# Side-chain swaps in an antibody against a TfoX C-terminal domain protein

The starting design was an antibody Fv with no well-defined position on its target, a TfoX C-terminal domain-containing protein from unclassified Bacteroidota. All structures and binding effects described here, however plausible, were computed and not measured.

Target, possibly one domain of the protein: MGKLLHLPNIGQELEKKLLAAGIDSPERLREKGSRNAFVKIKTIDSSANFDMLLSLEGAVQGLLSDELEIQTTSELKEFMEIFNQ

Starting design: VH: EVQLQESGPSLVKPSQTLSLTCSVTGDSVTRLIWSWIRKFPGNKLEYMGYIRRNGSTDYHPSLKSRISITRDTSKNQYYLQLNSVTTEDTATYYCARGPIGYWGQGTSVTVSS VL: DIVLTQSPATLSVTPGDSVSLSCRASQSVDEFLHWYQQKSHESPRLLIKYASTLLSGIPSRFSGSGSGTDFTLSINSVETEDFGMYFCQQTQQFPLTFGGGTKLEIK

Here is the predicted structure of the unmutated complex.
Amino acid sequence: MGKLLHLPNIGQELEKKLLAAGIDSPERLREKGSRNAFVKIKTIDSSANFDMLLSLEGAVQGLLSDELEIQTTSELKEFMEIFNQ
Amino acid sequence: EVQLQESGPSLVKPSQTLSLTCSVTGDSVTRLIWSWIRKFPGNKLEYMGYIRRNGSTDYHPSLKSRISITRDTSKNQYYLQLNSVTTEDTATYYCARGPIGYWGQGTSVTVSS
Amino acid sequence: DIVLTQSPATLSVTPGDSVSLSCRASQSVDEFLHWYQQKSHESPRLLIKYASTLLSGIPSRFSGSGSGTDFTLSINSVETEDFGMYFCQQTQQFPLTFGGGTKLEIK
């Protein structure tokens, strides 16, 4: 059934990474949030980047990543800058 | 390389206002989050609050009525103001970049009559 | 407020020993738990971010593990330069909070 694949921005590759990080349902992803999900994936995929973080937040909100409000994307950019320092 | 340097008085009398400055080089106070943290005698650390890039602030609830964190982007500095101090505010005060990461050297402040 | 409880309060060891420092949170902080070292007369230095990510320049004998409420900082073969205070910090929920610290000292 691939329930995660029904979420916006979640393709097969991101679904595999979410499952490997122990996030196996849309409900679990919404509960954890985009930031926590990103941190979990980054520990097993060193290539995880800002685009992935945006995809995860969009999935949480039910929006395409380019539909996110500018305040949301600004806050996520701030998170990534702190994470990468 | 980012550097943070605290400055201000080392002795403040009870009921006065403690004012500290953090001077930042190697980064802009308009980026990220800029914090004040203090360490009490006995090694207890308290995260006092921070200012975000958009200028909004979050303060520790126990300090909210008497704390102010502000910045001056033209000087690349940000400030702590703590009103109505008591001896319980005696601590080493640190400025820091981010909620985690780089801390300044710290400045020791004693509140005493 | 999320309370972080560090144990033991003091750990006395001989250089070469391997040690584990505990940090327990009063509620889940997921992976938003960080470890600092503070030596005498120095500012705290971040060692581990997000439970297990070692900062650049930190020796590989340091490692972090855990998620949720139970976290461990491990030092494999303690060196004389490692003695000092160790603090955990959570950033899951404001106010951000620190543990009470563990003092690592020479036996």
């Amino acid at each position: 059934m691939g329930k995660l694949l029904h979420l916006p921005n979640i393709g097969q590759e991101l679904e595999k990474k979410l499952l490997a990080a122990g996030i196996d349902s849309p409900e679990r992803l919404r509960e954890k949030g985009s930031r926590n999900a990103f941190v979990k994936i980054k520990t097993i995929d060193s290539s995880a980047n800002f685009d992935m973080l945006l995809s995860l937040e969009g999935a949480v909100q039910g929006l395409l990543s380019d539909e996110l409000e500018i305040q949301t994307t600004s806050e996520l950019k701030e998170f990534m800058e702190i994470f990468n320092q | 390389e980012v550097q943070l340097q605290e400055s201000g008085p080392s002795l403040v009398k009870p009921s006065q206002t403690l004012s500290l400055t953090c001077s930042v080089t190697g980064d802009s106070v308009t980026r990220l989050i800029w914090s004040w943290i203090r360490k009490f005698p006995g090694n207890k650390l308290e995260y006092m609050g921070y200012i975000r890039r958009n200028g909004s602030t979050d303060y520790h609830p126990s300090l909210k009525s008497r704390i102010s964190i502000t910045r001056d982007t033209s000087k690349n500095q940000y400030y702590l103001q703590l009103n109505s101090v008591t001896t319980e505010d005696t601590a080493t005060y640190y400025c820091a970049r981010g909620p985690i990461g780089y801390w300044g050297q710290g400045t020791s402040v004693t509140v005493s009559s | 407020d999320i309370v972080l409880t560090q144990s033991p309060a003091t750990l006395s060891v001989t250089p070469g020993d391997s040690v584990s420092l505990s940090c327990r949170a009063s509620q889940s902080v997921d992976e938003f738990l960080h470890w600092y070292q503070q030596k005498s007369h120095e500012s705290p230095r971040l060692l581990i971010k997000y439970a297990s990510t070692l900062l650049s320049g930190i020796p590989s004998r340091f490692s972090g593990s855990g998620s949720g409420t139970d976290f461990t900082l491990s030092i494999n073969s303690v060196e004389t330069e490692d003695f000092g205070m160790y603090f955990c910090q959570q950033t899951q929920q404001f106010p951000l909070t620190f543990g009470g610290g563990t003092k690592l000292e020479i036996k």

Numbering runs sequentially along each chain. Antibody residues are labelled heavy or light, and all others belong to the target.

## The heavy loops and light CDR1

The first mutant combined heavy arginine 52 to tyrosine with heavy isoleucine 100 to valine, and was predicted to bind worse. Neither it nor its parent settled into a reliable pose, so contacts could not explain the difference.

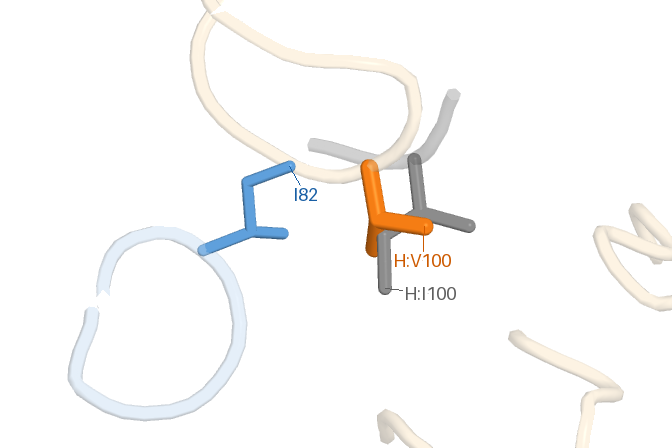
Heavy isoleucine 100 to valine beside target Ile82, with the old side chain gray, the new one orange and target residues blue. The close-ups each come from a single predicted structure, whose polar contacts are dashed; the discussion ignores those that don't recur across predictions.

With heavy isoleucine 33 to leucine and light phenylalanine 32 to methionine, predicted affinity rose. A defined pose emerged against the target's helices. Light Met32 lay against Arg35, Asn36, Val39 and Phe79, while heavy Leu33 only grazed Glu78. Flexible methionine may have fitted this uneven patch better than a rigid ring, although the swaps were not tested separately. This mutant became the running best.

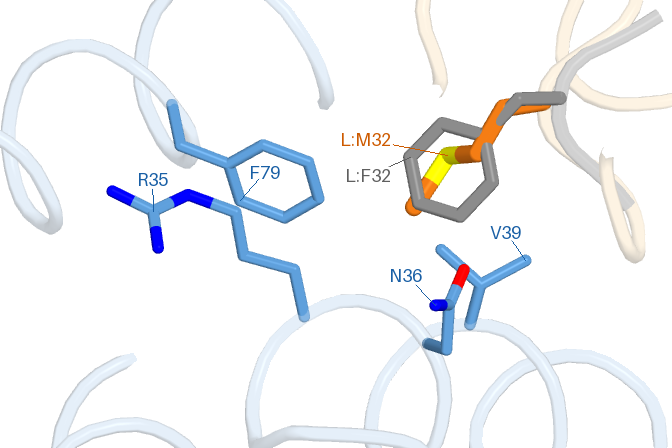
Light phenylalanine 32 to methionine, with target Arg35, Asn36, Val39 and Phe79.

Changing heavy arginine 53 to tryptophan and light glutamate 31 to tyrosine made the modelled interaction much weaker. Heavy Arg53 had formed salt bridges with Glu78 and Glu81, and light Glu31 another with Lys40. Neutral aromatics could replace neither charge, which may be why the pose became uncertain.

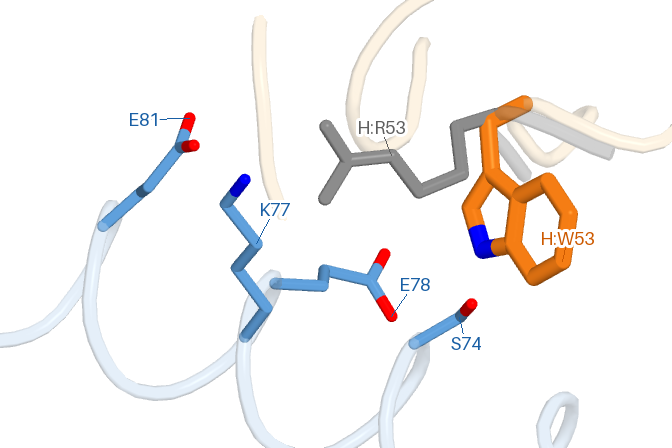
Heavy arginine 53 to tryptophan, with target Ser74, Lys77, Glu78 and Glu81.

Heavy arginine 97 to threonine, paired with heavy proline 99 to glutamate, gave a far poorer predicted binder. Heavy Arg97 had hydrogen-bonded to Gln85 and heavy Pro99 had rested on Ile82, but the mutant had no dependable pose. Threonine may have been too short, or glutamate unwelcome beside a hydrophobic residue on an already acidic helix.

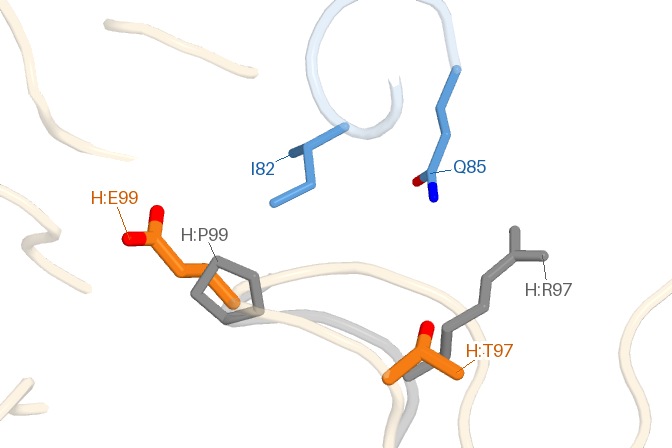
Heavy arginine 97 to threonine and proline 99 to glutamate, with target Ile82 and Gln85.

Predicted affinity fell sharply with heavy arginine 53 to asparagine and light lysine 49 to leucine. Again the pose was unresolved. Besides removing the charge of heavy Arg53, the pair eliminated hydrogen bonds from light Lys49, a framework residue, to the backbone of Phe83 and Gln85. Leucine's side chain cannot donate such bonds.

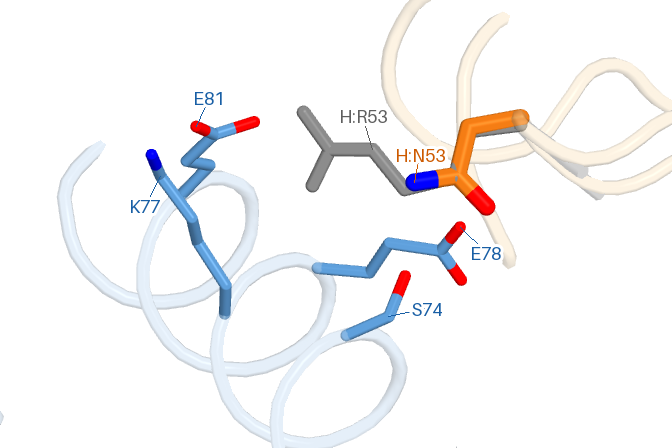
Heavy arginine 53 to asparagine, laid onto the earlier pose, with target Ser74, Lys77, Glu78 and Glu81.

## Around the target's C-terminal end

Heavy arginine 97 to lysine left predicted affinity about the same. The hydrogen bond to Gln85 dwindled to a faint contact, and heavy Arg53 stopped packing against Glu78. That hydrogen bond therefore seemed dispensable, at least with a long, positive side chain retained. The running best kept arginine.

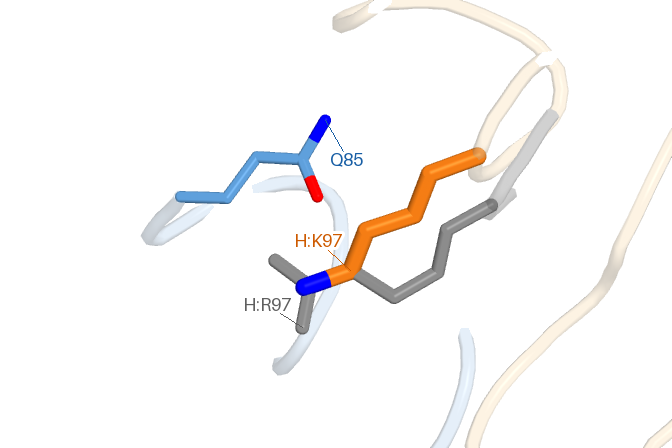
Heavy arginine 97 to lysine, with target Gln85.

Heavy proline 99 to asparagine was predicted to bind far better. Asparagine made less contact with Ile82 than proline had, but heavy Leu33 now packed there, and heavy Arg53 lost its salt bridge to Glu81. These contacts hardly explained so large a gain; removing proline's backbone constraint may have let the loops settle differently. The swap joined the running best.

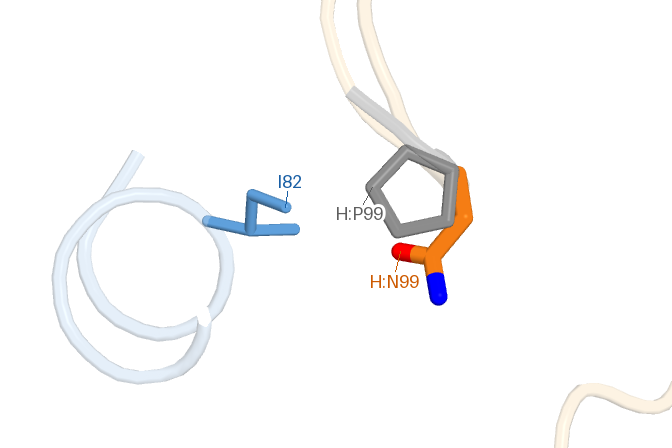
Heavy proline 99 to asparagine, with target Ile82.

The modelled interaction became much weaker with light tyrosine 50 to leucine. Leucine still touched Val39 and Phe83, as tyrosine had, and added Ile82. Elsewhere, however, heavy Leu32 and heavy Leu33 left Ile82, and heavy Arg31 lost its salt bridge to Glu81. New light-chain contacts near Gln85 did not compensate. The aromatic ring seemed to help position both chains.

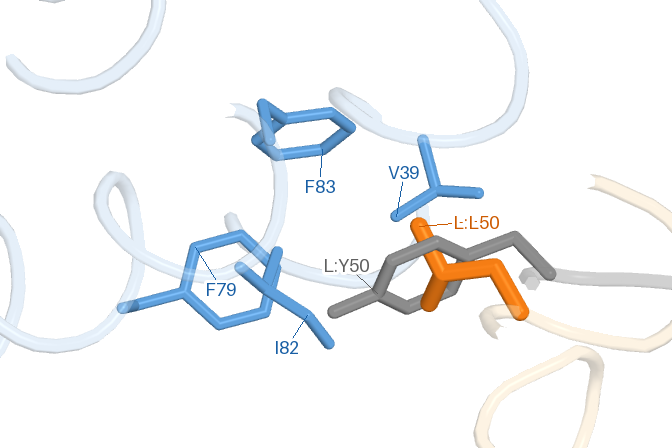
Light tyrosine 50 to leucine, with target Val39, Phe79, Ile82 and Phe83.

Heavy glycine 98 to histidine produced a much poorer predicted binder. Where glycine had only brushed Ile82, histidine packed against Ile82 and Gln85 and hydrogen-bonded to the latter. Heavy Arg53 regained its salt bridge to Glu81 but lost its backbone hydrogen bond to Glu78, and heavy Leu32 came off Ile82. The added bulk probably displaced neighbors that mattered more than the new contacts.

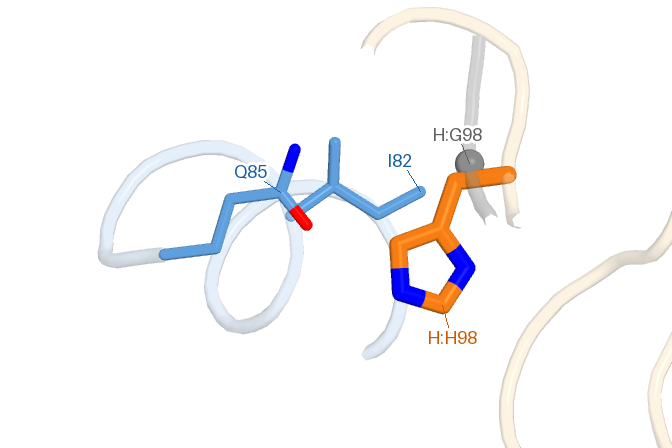
Heavy glycine 98 to histidine, with target Ile82 and Gln85.

When heavy arginine 53 to glutamate accompanied light tyrosine 50 to leucine, predicted affinity fell steeply. Heavy Glu53 traded the contacts with Glu78 for a salt bridge to Lys77, and heavy Asp58 came close to the like-charged Glu75. Light Leu50 touched Ile82 and Phe83 but missed Val39. The heavy-chain contacts with Glu81 and Ile82 lost to leucine alone vanished again, so that swap could have accounted for much of the decline.

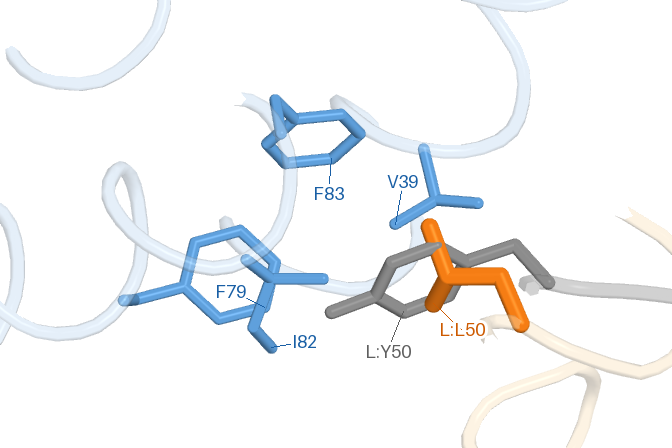
Light tyrosine 50 to leucine, with target Val39, Phe79, Ile82 and Phe83.

## Across the two target helices

A mutant with heavy asparagine 99 to phenylalanine and light aspartate 30 to asparagine was predicted to bind about as well as the running best, which was retained. Heavy Phe99 packed on Ile82 as heavy Leu33 withdrew from it. Light Asn30 replaced a salt bridge to Lys32 with a hydrogen bond, and still touched Asn36 without hydrogen-bonding to it. Both swaps may have been neutral, or their effects may have cancelled.

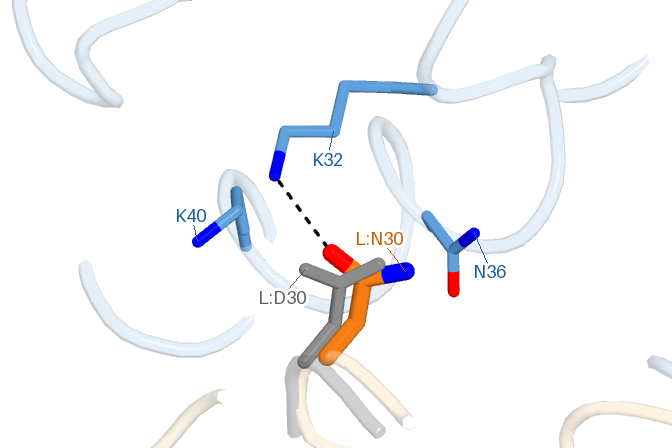
Light aspartate 30 to asparagine, with target Lys32, Asn36 and Lys40.

Heavy leucine 33 to glutamine, together with light tyrosine 50 to alanine, weakened the modelled interaction. Heavy Gln33 kept the backbone hydrogen bond to Glu78 and the contact with Ile82, but no longer packed on Glu78. Light Ala50 reached Phe83 but not Val39. Heavy Ile100 shifted from Ile82 to Phe83, perhaps into the vacated space, and light Gln92 lost its hydrogen bond to Asn36.

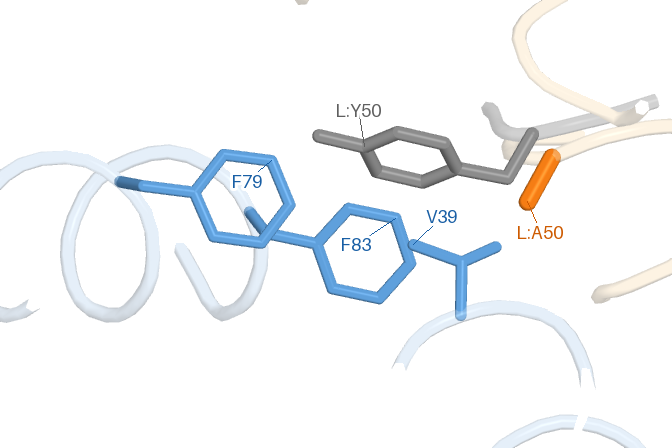
Light tyrosine 50 to alanine, with target Val39, Phe79 and Phe83.

The combination of heavy leucine 33 to valine and heavy arginine 53 to glutamate was predicted to bind worse. The shorter valine lost Ile82 and scarcely reached Glu78. Heavy Glu53 kept the backbone hydrogen bond to Glu78 but brought a negative charge beside it. Lost packing and repulsion could each have contributed.

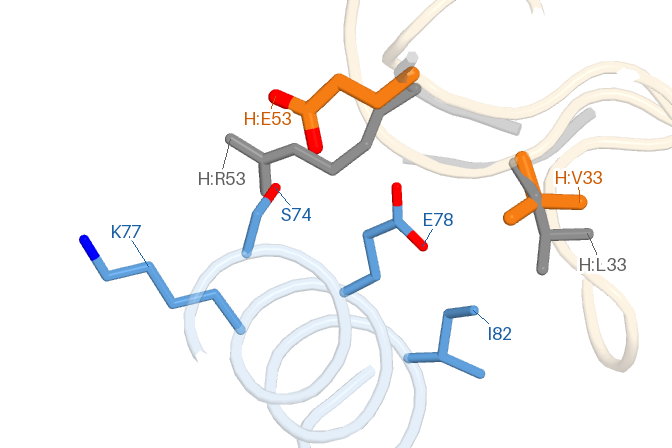
Heavy leucine 33 to valine and arginine 53 to glutamate, with target Ser74, Lys77, Glu78 and Ile82.

Heavy leucine 32 to arginine plus light glutamate 31 to glutamine made a far poorer predicted binder. Heavy Leu32 had nestled against Glu78 and Ile82, and light Glu31 had paired with Lys40; the mutant could not be placed with confidence. Charging a hydrophobic contact and neutralizing a salt bridge were both plausible causes.

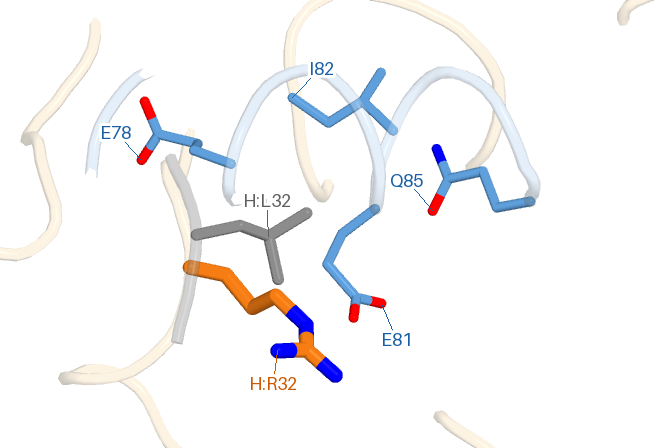
Heavy leucine 32 to arginine, laid onto the earlier pose, with target Glu78, Glu81, Ile82 and Gln85.

With light aspartate 30 to glutamate and light phenylalanine 94 to asparagine, the modelled interaction grew stronger. One methylene longer than aspartate, light Glu30 formed salt bridges with both Lys32 and Lys40, though it gave up the hydrogen bond to Asn36. Heavy Arg52 also gained contact with Glu75. Light position 94 made no consistent target contact before or after, so glutamate's reach was the more visible explanation, but an indirect effect remained possible. Both swaps were kept.

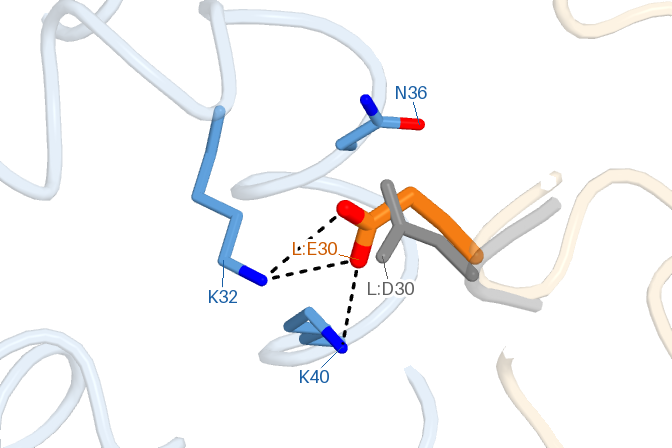
Light aspartate 30 to glutamate, with target Lys32, Asn36 and Lys40.

## The whole interface

That mutant was the best overall, with a confidently modelled interface and far higher predicted affinity than the start. It carried heavy Leu33 and Asn99, and light Glu30, Met32 and Asn94.

Final design: VH: EVQLQESGPSLVKPSQTLSLTCSVTGDSVTRLLWSWIRKFPGNKLEYMGYIRRNGSTDYHPSLKSRISITRDTSKNQYYLQLNSVTTEDTATYYCARGNIGYWGQGTSVTVSS VL: DIVLTQSPATLSVTPGDSVSLSCRASQSVEEMLHWYQQKSHESPRLLIKYASTLLSGIPSRFSGSGSGTDFTLSINSVETEDFGMYFCQQTQQNPLTFGGGTKLEIK

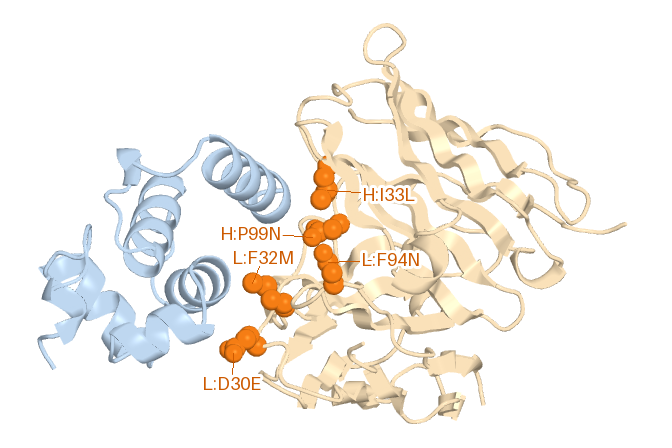
The final complex, with the target pale blue, the antibody pale orange and side chains that differ from the start as orange spheres.

The predictions favored a hydrophobic center flanked by complementary charges. In the center, light Met32 and the aromatic light Tyr50 covered Val39 and Phe79, with the tyrosine also on Phe83, while heavy Leu32, Leu33 and Ile100 gathered around Ile82. On one flank, acidic light Glu30 and Glu31 met Lys32 and Lys40. On the other, heavy Arg31, Arg52 and Arg53 faced the acidic stretch containing Glu78 and Glu81. Light Lys49 supplied hydrogen bonds to the target's C-terminal backbone.

The predictions also favored glycine at heavy position 98 and asparagine over proline at heavy position 99. The clearest things to avoid were bulk at heavy 98 and a smaller aliphatic side chain at light 50, even when these added contacts. Every mutant that removed the charge of heavy Arg53 or light Glu31 was also predicted to bind worse, although neither position was ever changed alone.